# Side-chain swaps in a nanobody against ribonuclease P protein

The target is the ribonuclease P protein component from Cytophagales.

Target sequence: MTDRRYTLSKNERLCGKKNIQELFNEGSSFYFFPFKVYYSFNKNKTEGDHCALFTVPKRLFSKAVDRNLLKRKIKEAYRLNKPQFYNIPTSRPINIAYIYTARKMLNYSDIESSMIRCQKKLADNILNAQNDEEKN

Starting nanobody (VHH), numbered sequentially along the chain: QVQLVESGGGLVQPGRSLRLSCAASGYISSKYAMAWYRQAPGKQRELVASILNSRYIKYADSVKGRFTISRDNGKNTVYLQMNSLKPEDTAVYYCNVYFYDYWGQGTQVTVSS

The predicted pose of the binder on its target:
């Protein structure tokens, strides 16, 4: 545990029914196989860590062991690559949900490749939104 | 293809200041964030500061309050004002355009008494 840039602490996990419901009801979204991604600016904080939620639906994978294995792969891909998203300048912490949508278990390299692209698209969307706020 | 050239490094005593510049050879849209990174010997490259515009700036905790990043879109240049330099700031400093996988050669900053 020598490099905290690549860890995923409790403060970086999205929790709370209200916060999660607001994200899904009011957040923006995009799709990049195998993920459906929801995101929003945190309305309650101006500083602090970004928060993420990772979901593997029971309707796609009935066995808990399979869902837990997928979640571990997705979380690992997120935490190992999070600096590329965390290093962007943002006015508020971002709440994010990653929903796995594929019918089969992708290998780690495919999951990581897609996560990297999701993090890049997310960062681009956030930077564009903040840049548009500067224009009159 | 944009080339990035860092300058302004040098050898200075602790507590002194340096100003780094990064000139881009071509146009960089205001929609792209720019950043300063540093890499000390035996360590991984780490973020120092990033900027989209004057309202959206991020600093690493280790430099907050001491370093100031700024950007001049008219000159395609990003600056890093480094005050109150410490020996742990010794590194090669690189500028970068986010999500554009391009790095310059860097500029050496050495803080030693």
């Amino acid at each position: 545990m020598t490099d905290r840039r690549y860890t995923l602490s409790k403060n970086e996990r999205l929790c709370g029914k209200k916060n999660i419901q607001e994200l899904f009801n009011e957040g923006s979204s995009f799709y990049f196989f195998p993920f459906k991604v929801y995101y929003s600016f945190n309305k309650n904080k101006t500083e602090g860590d970004h928060c993420a939620l990772f979901t593997v639906p029971k309707r796609l994978f009935s066995k808990a062991v399979d869902r837990n294995l997928l979640k571990r792969k997705i979380k690992e891909a997120y935490r190992l690559n999070k600096p590329q998203f965390y290093n962007i300048p943002t006015s508020r912490p971002i709440n994010i949900a990653y929903i796995y949508t594929a019918r089969k278990m992708l290998n780690y390299s495919d999951i990581e490749s897609s996560m990297i692209r999701c993090q890049k698209k997310l960062a681009d969307n956030i930077l564009n939104a903040q840049n548009d706020e500067e224009k009159n | 293809q944009v080339q990035l050239v860092e300058s302004g490094g040098g050898l200075v005593q602790p507590g002194r200041s340096l100003r780094l510049s990064c000139a881009a050879s071509g146009y960089i849209s205001s929609k792209y964030a720019m950043a300063w990174y540093r890499q000390a010997p035996g360590k991984q490259r780490e973020l120092v500061a990033s900027i989209l515009n004057s309202r959206y700036i991020k600093y690493a905790d280790s430099v907050k309050g001491r370093f100031t990043i700024s950007r001049d879109n008219g000159k395609n240049t990003v600056y890093l004002q480094m005050n109150s330099l410490k020996p742990e700031d010794t590194a090669v400093y690189y500028c970068n355009v986010y999500f554009y996988d391009y790095w310059g050669q860097g500029t050496q900053v050495t803080v030693s008494s």

Every structure and binding outcome here is a computational prediction, and nothing has been measured.

The first variant, K31H in the nanobody's CDR1, underperforms the starting design in silico. K31 only grazes target L127, N128 and N131, whereas histidine hydrogen bonds to N128 and N131. Elsewhere, however, binder Q44 loses its bond to target R5 and binder Y98 lets go of target N87, which may outweigh the gain. The starting design remains the reference, the best so far, on which the next variant is built and against which it is judged.

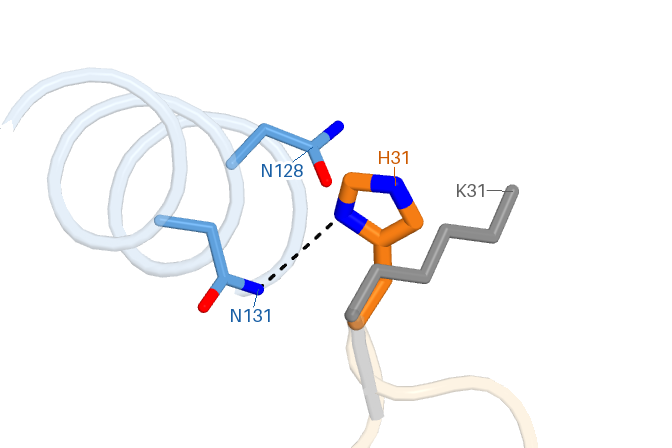
K31H beside target N128 and N131, with the old side chain in gray, the new one in orange and target residues in blue. These views use one predicted model apiece and draw its polar contacts as dashes; the text counts only contacts that most of the models share.

N53S, in CDR2, has a positive predicted effect. Asparagine rests against target E134, while serine forms a hydrogen bond with it, plausibly because the short hydroxyl side chain is better placed to meet the glutamate. Binder Q44 also switches its hydrogen bond from target R5 to Y6. This variant becomes the reference.

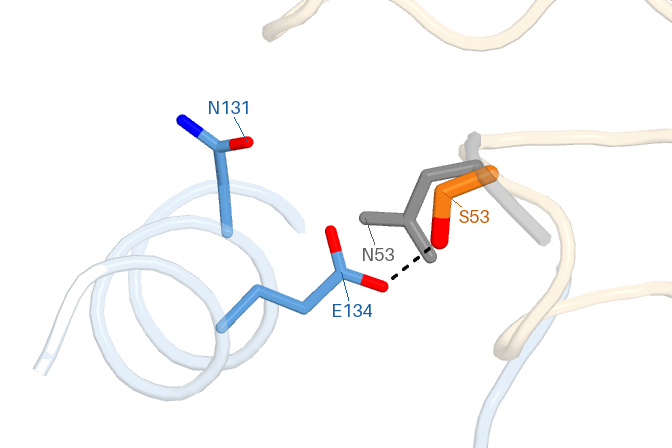
N53S with target N131 and E134.

K31H/Y98N/F99D, spanning CDR1 and CDR3, underperforms in silico. H31 again bonds to target N128 and N131. Binder Y98 had bonded to the backbone of target Q84 and lain against N87, I88 and A123, but asparagine keeps only I88. Binder F99 had covered target Q84, K120, A123 and D124, while aspartate just brushes K120. Lost aromatic packing is a likely cost, though the swaps are not separated here.

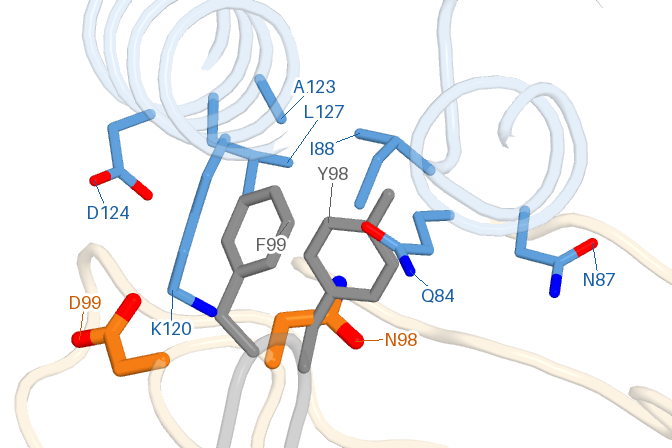
Y98N and F99D among target Q84, N87, I88, K120, A123 and D124.

For K31N, the predicted effect is negative. Asparagine turns the lysine's glancing contacts into hydrogen bonds with target N128 and N131, while binder Q44 loses its bond to target Y6. As with histidine, new hydrogen bonds at the swapped position do not guarantee a better design overall.

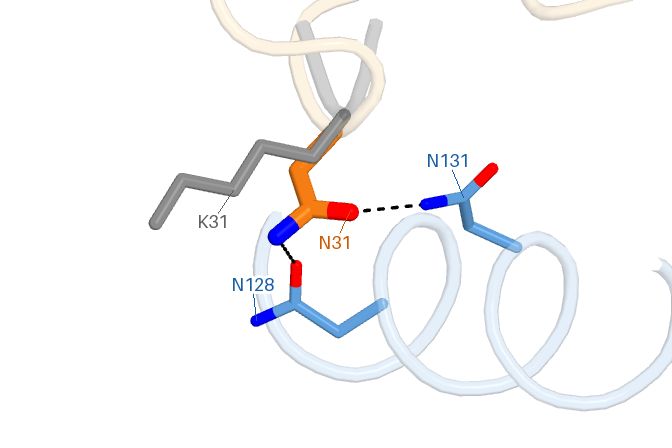
K31N next to target N128 and N131.

S53L underperforms the reference by a wide margin in silico. The complex cannot be modelled with confidence, so the leucine's contacts are unknown. The swap removes the hydroxyl that bonds to target E134, and a larger, nonpolar side chain is probably a poor neighbor for that charged residue.

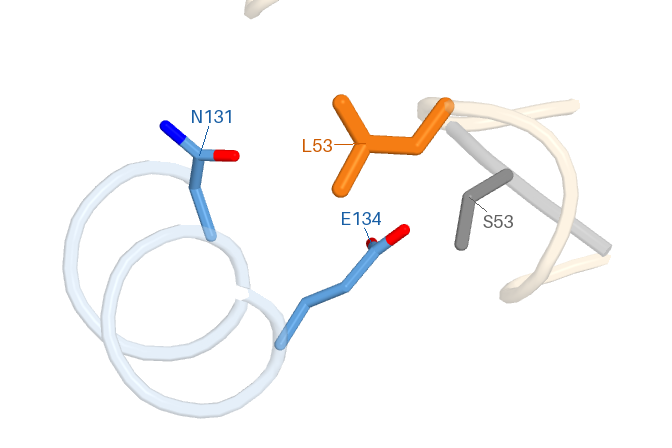
S53L near target N131 and E134.

Y98K, in CDR3, has a strongly negative predicted effect, and no reliable binding arrangement emerges. The tyrosine had packed against target N87, I88 and A123. Lysine would bring a charge to this partly hydrophobic patch, where shedding its surrounding water is likely to be costly.

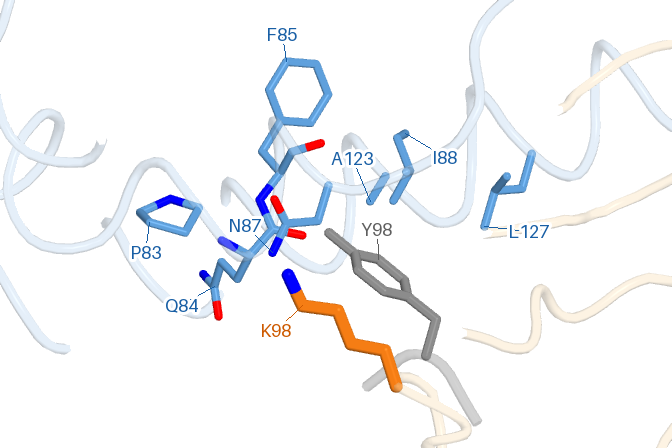
Y98K laid onto the earlier design's pose, with target residues including Q84, N87, I88 and A123.

The CDR2 swap I57W underperforms in silico. Isoleucine and tryptophan both make only faint contact with target P89, so the large ring adds no apparent interface. The contacts do not explain the decline.

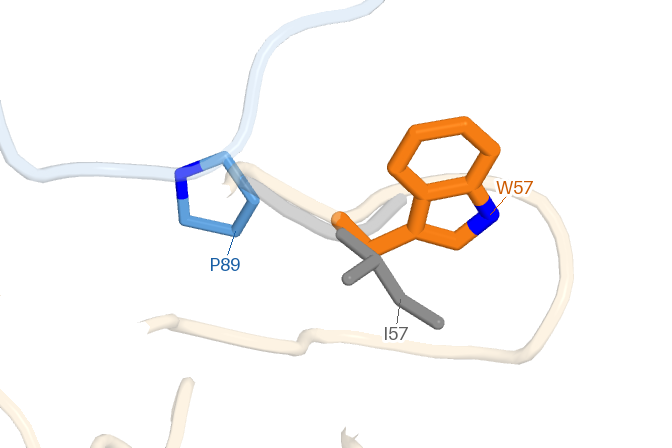
I57W and target P89.

With L52V, also in CDR2, the predicted effect is large and negative. Leucine sits against target L127 and N131, and the valine variant has no trustworthy placement on the target. Valine is also hydrophobic, but it is shorter and branches closer to the backbone, so this position may depend on leucine's reach and shape.

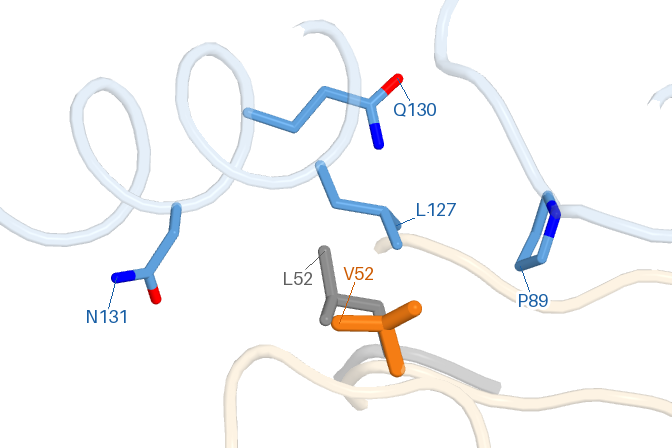
L52V with target P89, L127, Q130 and N131.

A33V/L52E/Y56F, across CDR1 and CDR2, greatly underperforms in silico, and its complex is too uncertain to interpret. In the reference, binder A33 and L52 share target L127, while binder A33 and Y56 share target P89. Valine could crowd this patch, glutamate puts a charge beside it, and phenylalanine removes the tyrosine's hydroxyl. Any of these could contribute.

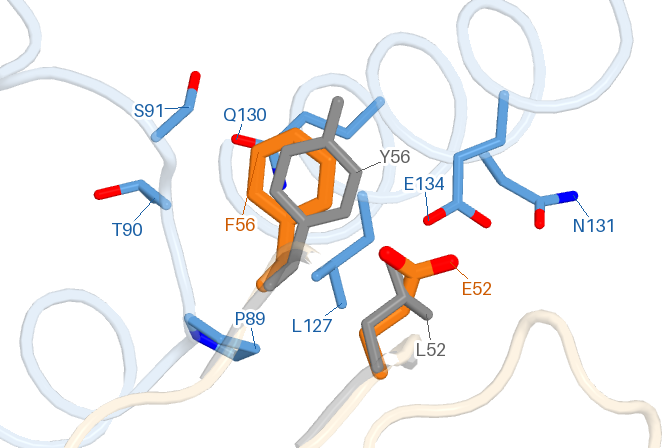
Y56F and L52E laid onto the earlier design's pose, near target P89, S91, L127, Q130 and N131.

F99L, in CDR3, has an essentially neutral predicted effect. Leucine keeps the phenylalanine's packing against target K120 and D124 but gives up Q84 and A123. A sizable nonpolar side chain seems to be enough in this setting, even without a ring. With nothing gained, the reference keeps F99.

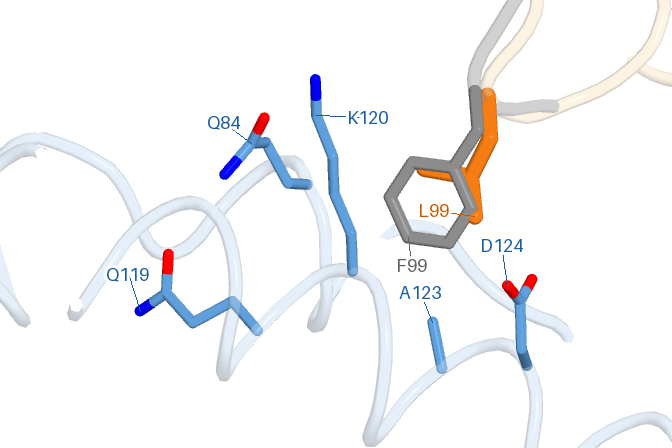
F99L among target Q84, Q119, K120, A123 and D124.

K31I underperforms in silico. Isoleucine settles against target N131, where lysine made only light contact. A nonpolar group may be ill suited to the amides of target N128 and N131, but the polar replacements also fared worse, so that cannot be the whole explanation.

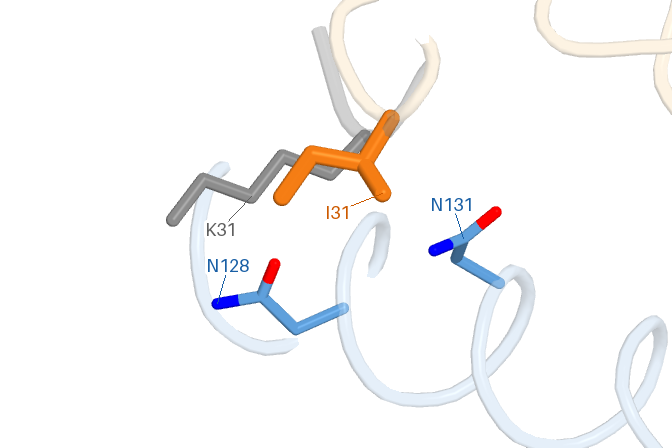
K31I beside target N128 and N131.

K31N/Y32K/I57T, in CDR1 and CDR2, outperforms the reference in silico. N31 hydrogen bonds to target N128 and leans on N131, and neighboring binder S30 gains a bond to target N131. Binder position 32 has no persistent target contact before or after, and T57 skims target P89 just as isoleucine did. K31N alone was unfavorable, so one or both of its companions appear to matter, although the contacts do not show how. All three swaps join N53S in the new reference.

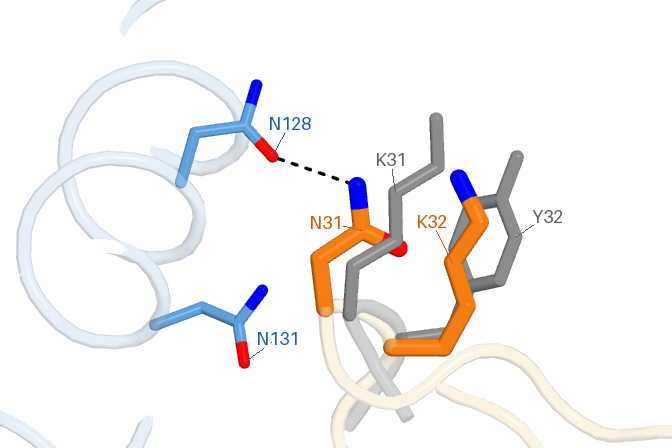
K31N and Y32K with target N128 and N131.

The predicted effect of Y98I is strongly positive. Isoleucine gives up the tyrosine's hydrogen bonds to the backbone of target Q84 and N87, yet still packs against N87 and I88. The backbone of binder F99 now bonds to target Q84, and binder R55 and Y56 gain packing against target E134 and P89, respectively, though binder S30 loses its bond to target N131. A compact hydrophobic side chain may let the nanobody seat better while supplying nonpolar surface that suits this patch more than asparagine or lysine does. Y98I is carried into the reference.

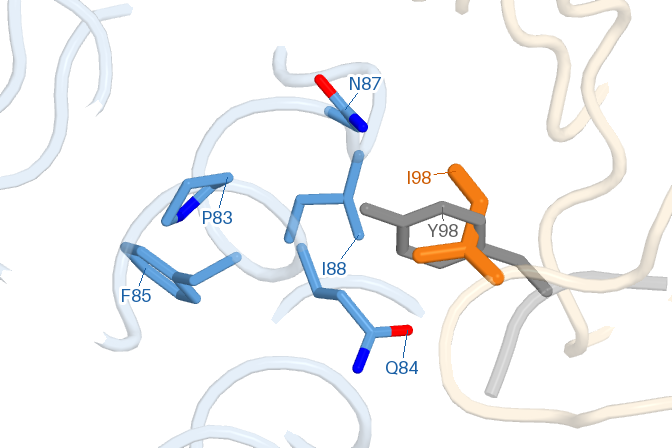
Y98I with target P83, Q84, F85, N87 and I88.

S50P/L52N/R55K, all in CDR2, underperforms heavily in silico. Proline touches target P89 but forfeits the serine's hydrogen bond to the backbone of target N87. N52 stays against target L127 and bonds to the backbone of P89, while K55 loses the arginine's contact with target E134. Binder S53 trades target E134 for N131, and framework residues Q44 and R45 both release target R5. The interface appears to shift, and new contacts such as a salt bridge from binder K32 to target D124 do not compensate.

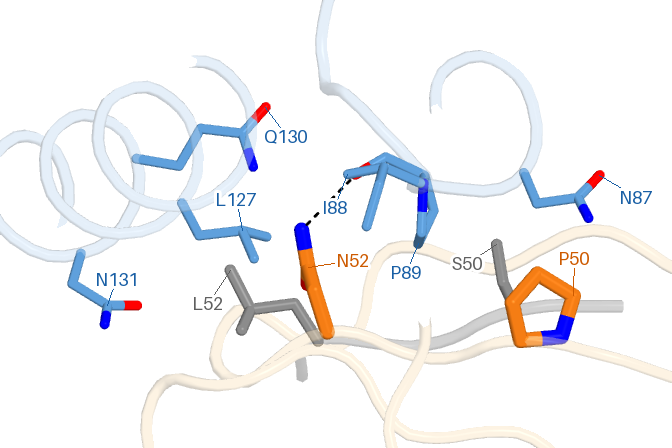
L52N and S50P near target N87, I88, P89, L127 and N131.

For N31D/A33Q/S53N, in CDR1 and CDR2, the predicted effect is sharply negative, with no dependable model of the complex. Aspartate adds a charge where binder N31 bonded to target N128. Glutamine needs much more room than the alanine tucked against target P89 and L127, and S53N undoes the earlier favorable swap beside target E134. Their individual shares are unknown.

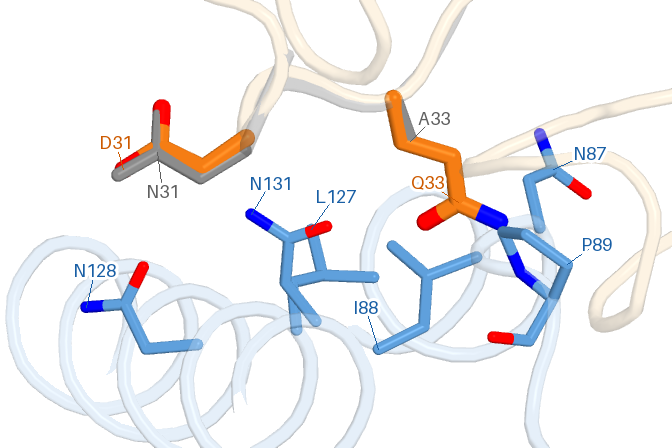
A33Q and N31D laid onto the earlier design's pose, with target P89, L127, N128 and N131.

N31H/S50N/F99V, which touches every CDR, underperforms by a large margin in silico, and its position on the target is unresolved. In the reference, binder N31 bonds to target N128, binder S50 bonds to the backbone of target N87, and binder F99 spreads over target Q84, F85, Q119, K120 and A123. Valine may be too short to cover that surface, and asparagine may not fit where serine does, but no swap can be singled out.

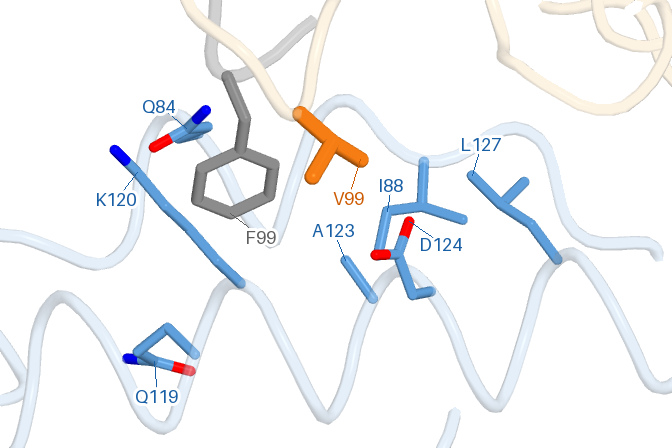
F99V among target Q84, I88, Q119, K120, A123 and D124.

The best design overall carries K31N/Y32K/N53S/I57T/Y98I. It far outperforms the starting nanobody in silico, and its interface is predicted with confidence.

Final sequence: QVQLVESGGGLVQPGRSLRLSCAASGYISSNKAMAWYRQAPGKQRELVASILSSRYTKYADSVKGRFTISRDNGKNTVYLQMNSLKPEDTAVYYCNVIFYDYWGQGTQVTVSS

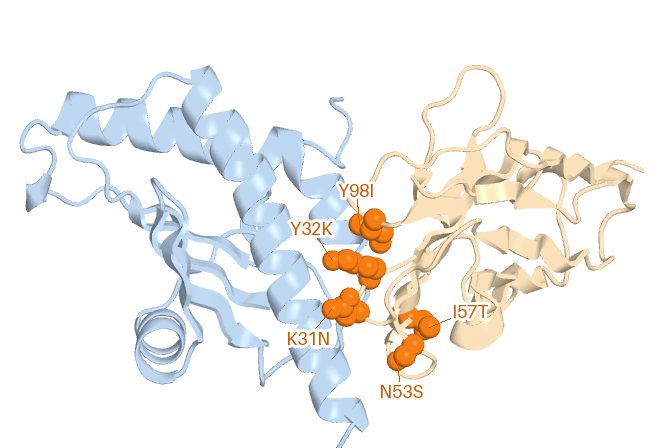
The whole final complex, with the target in pale blue, the binder in pale orange and side chains that differ from the start as orange spheres.

Against this target, the predictions favor well-fitted nonpolar packing bordered by short polar side chains. In CDR3, they favor a compact hydrophobe, isoleucine, at binder position 98 against target N87 and I88. Position 99 suits a sizable nonpolar residue against the target helix around K120: phenylalanine is retained, and leucine did about as well while the binder still had Y98. Around target P89 and L127, the favored binder keeps a small A33, the full reach of L52 and the aromatic Y56, although only position 52 was probed alone.

Among the polar contacts, the predictions favor serine at binder position 53, hydrogen bonding to target E134. The best design also keeps binder S50 bonded to the backbone of target N87, binder R55 against target E134, and framework Q44 and R45 bonded to target R5. Binder N31 bonds to target N128, but appears in an improved design only in the company of K32 and T57.

The predictions disfavor lysine at binder position 98, valine at 52, leucine at 53, tryptophan at 57 and every lone swap tried at 31. They also go against the combinations that enlarge A33, replace S50, make position 52 polar or put a short side chain at 99. An added hydrogen bond is not enough by itself, so each swap is best judged by what happens across the whole predicted interface.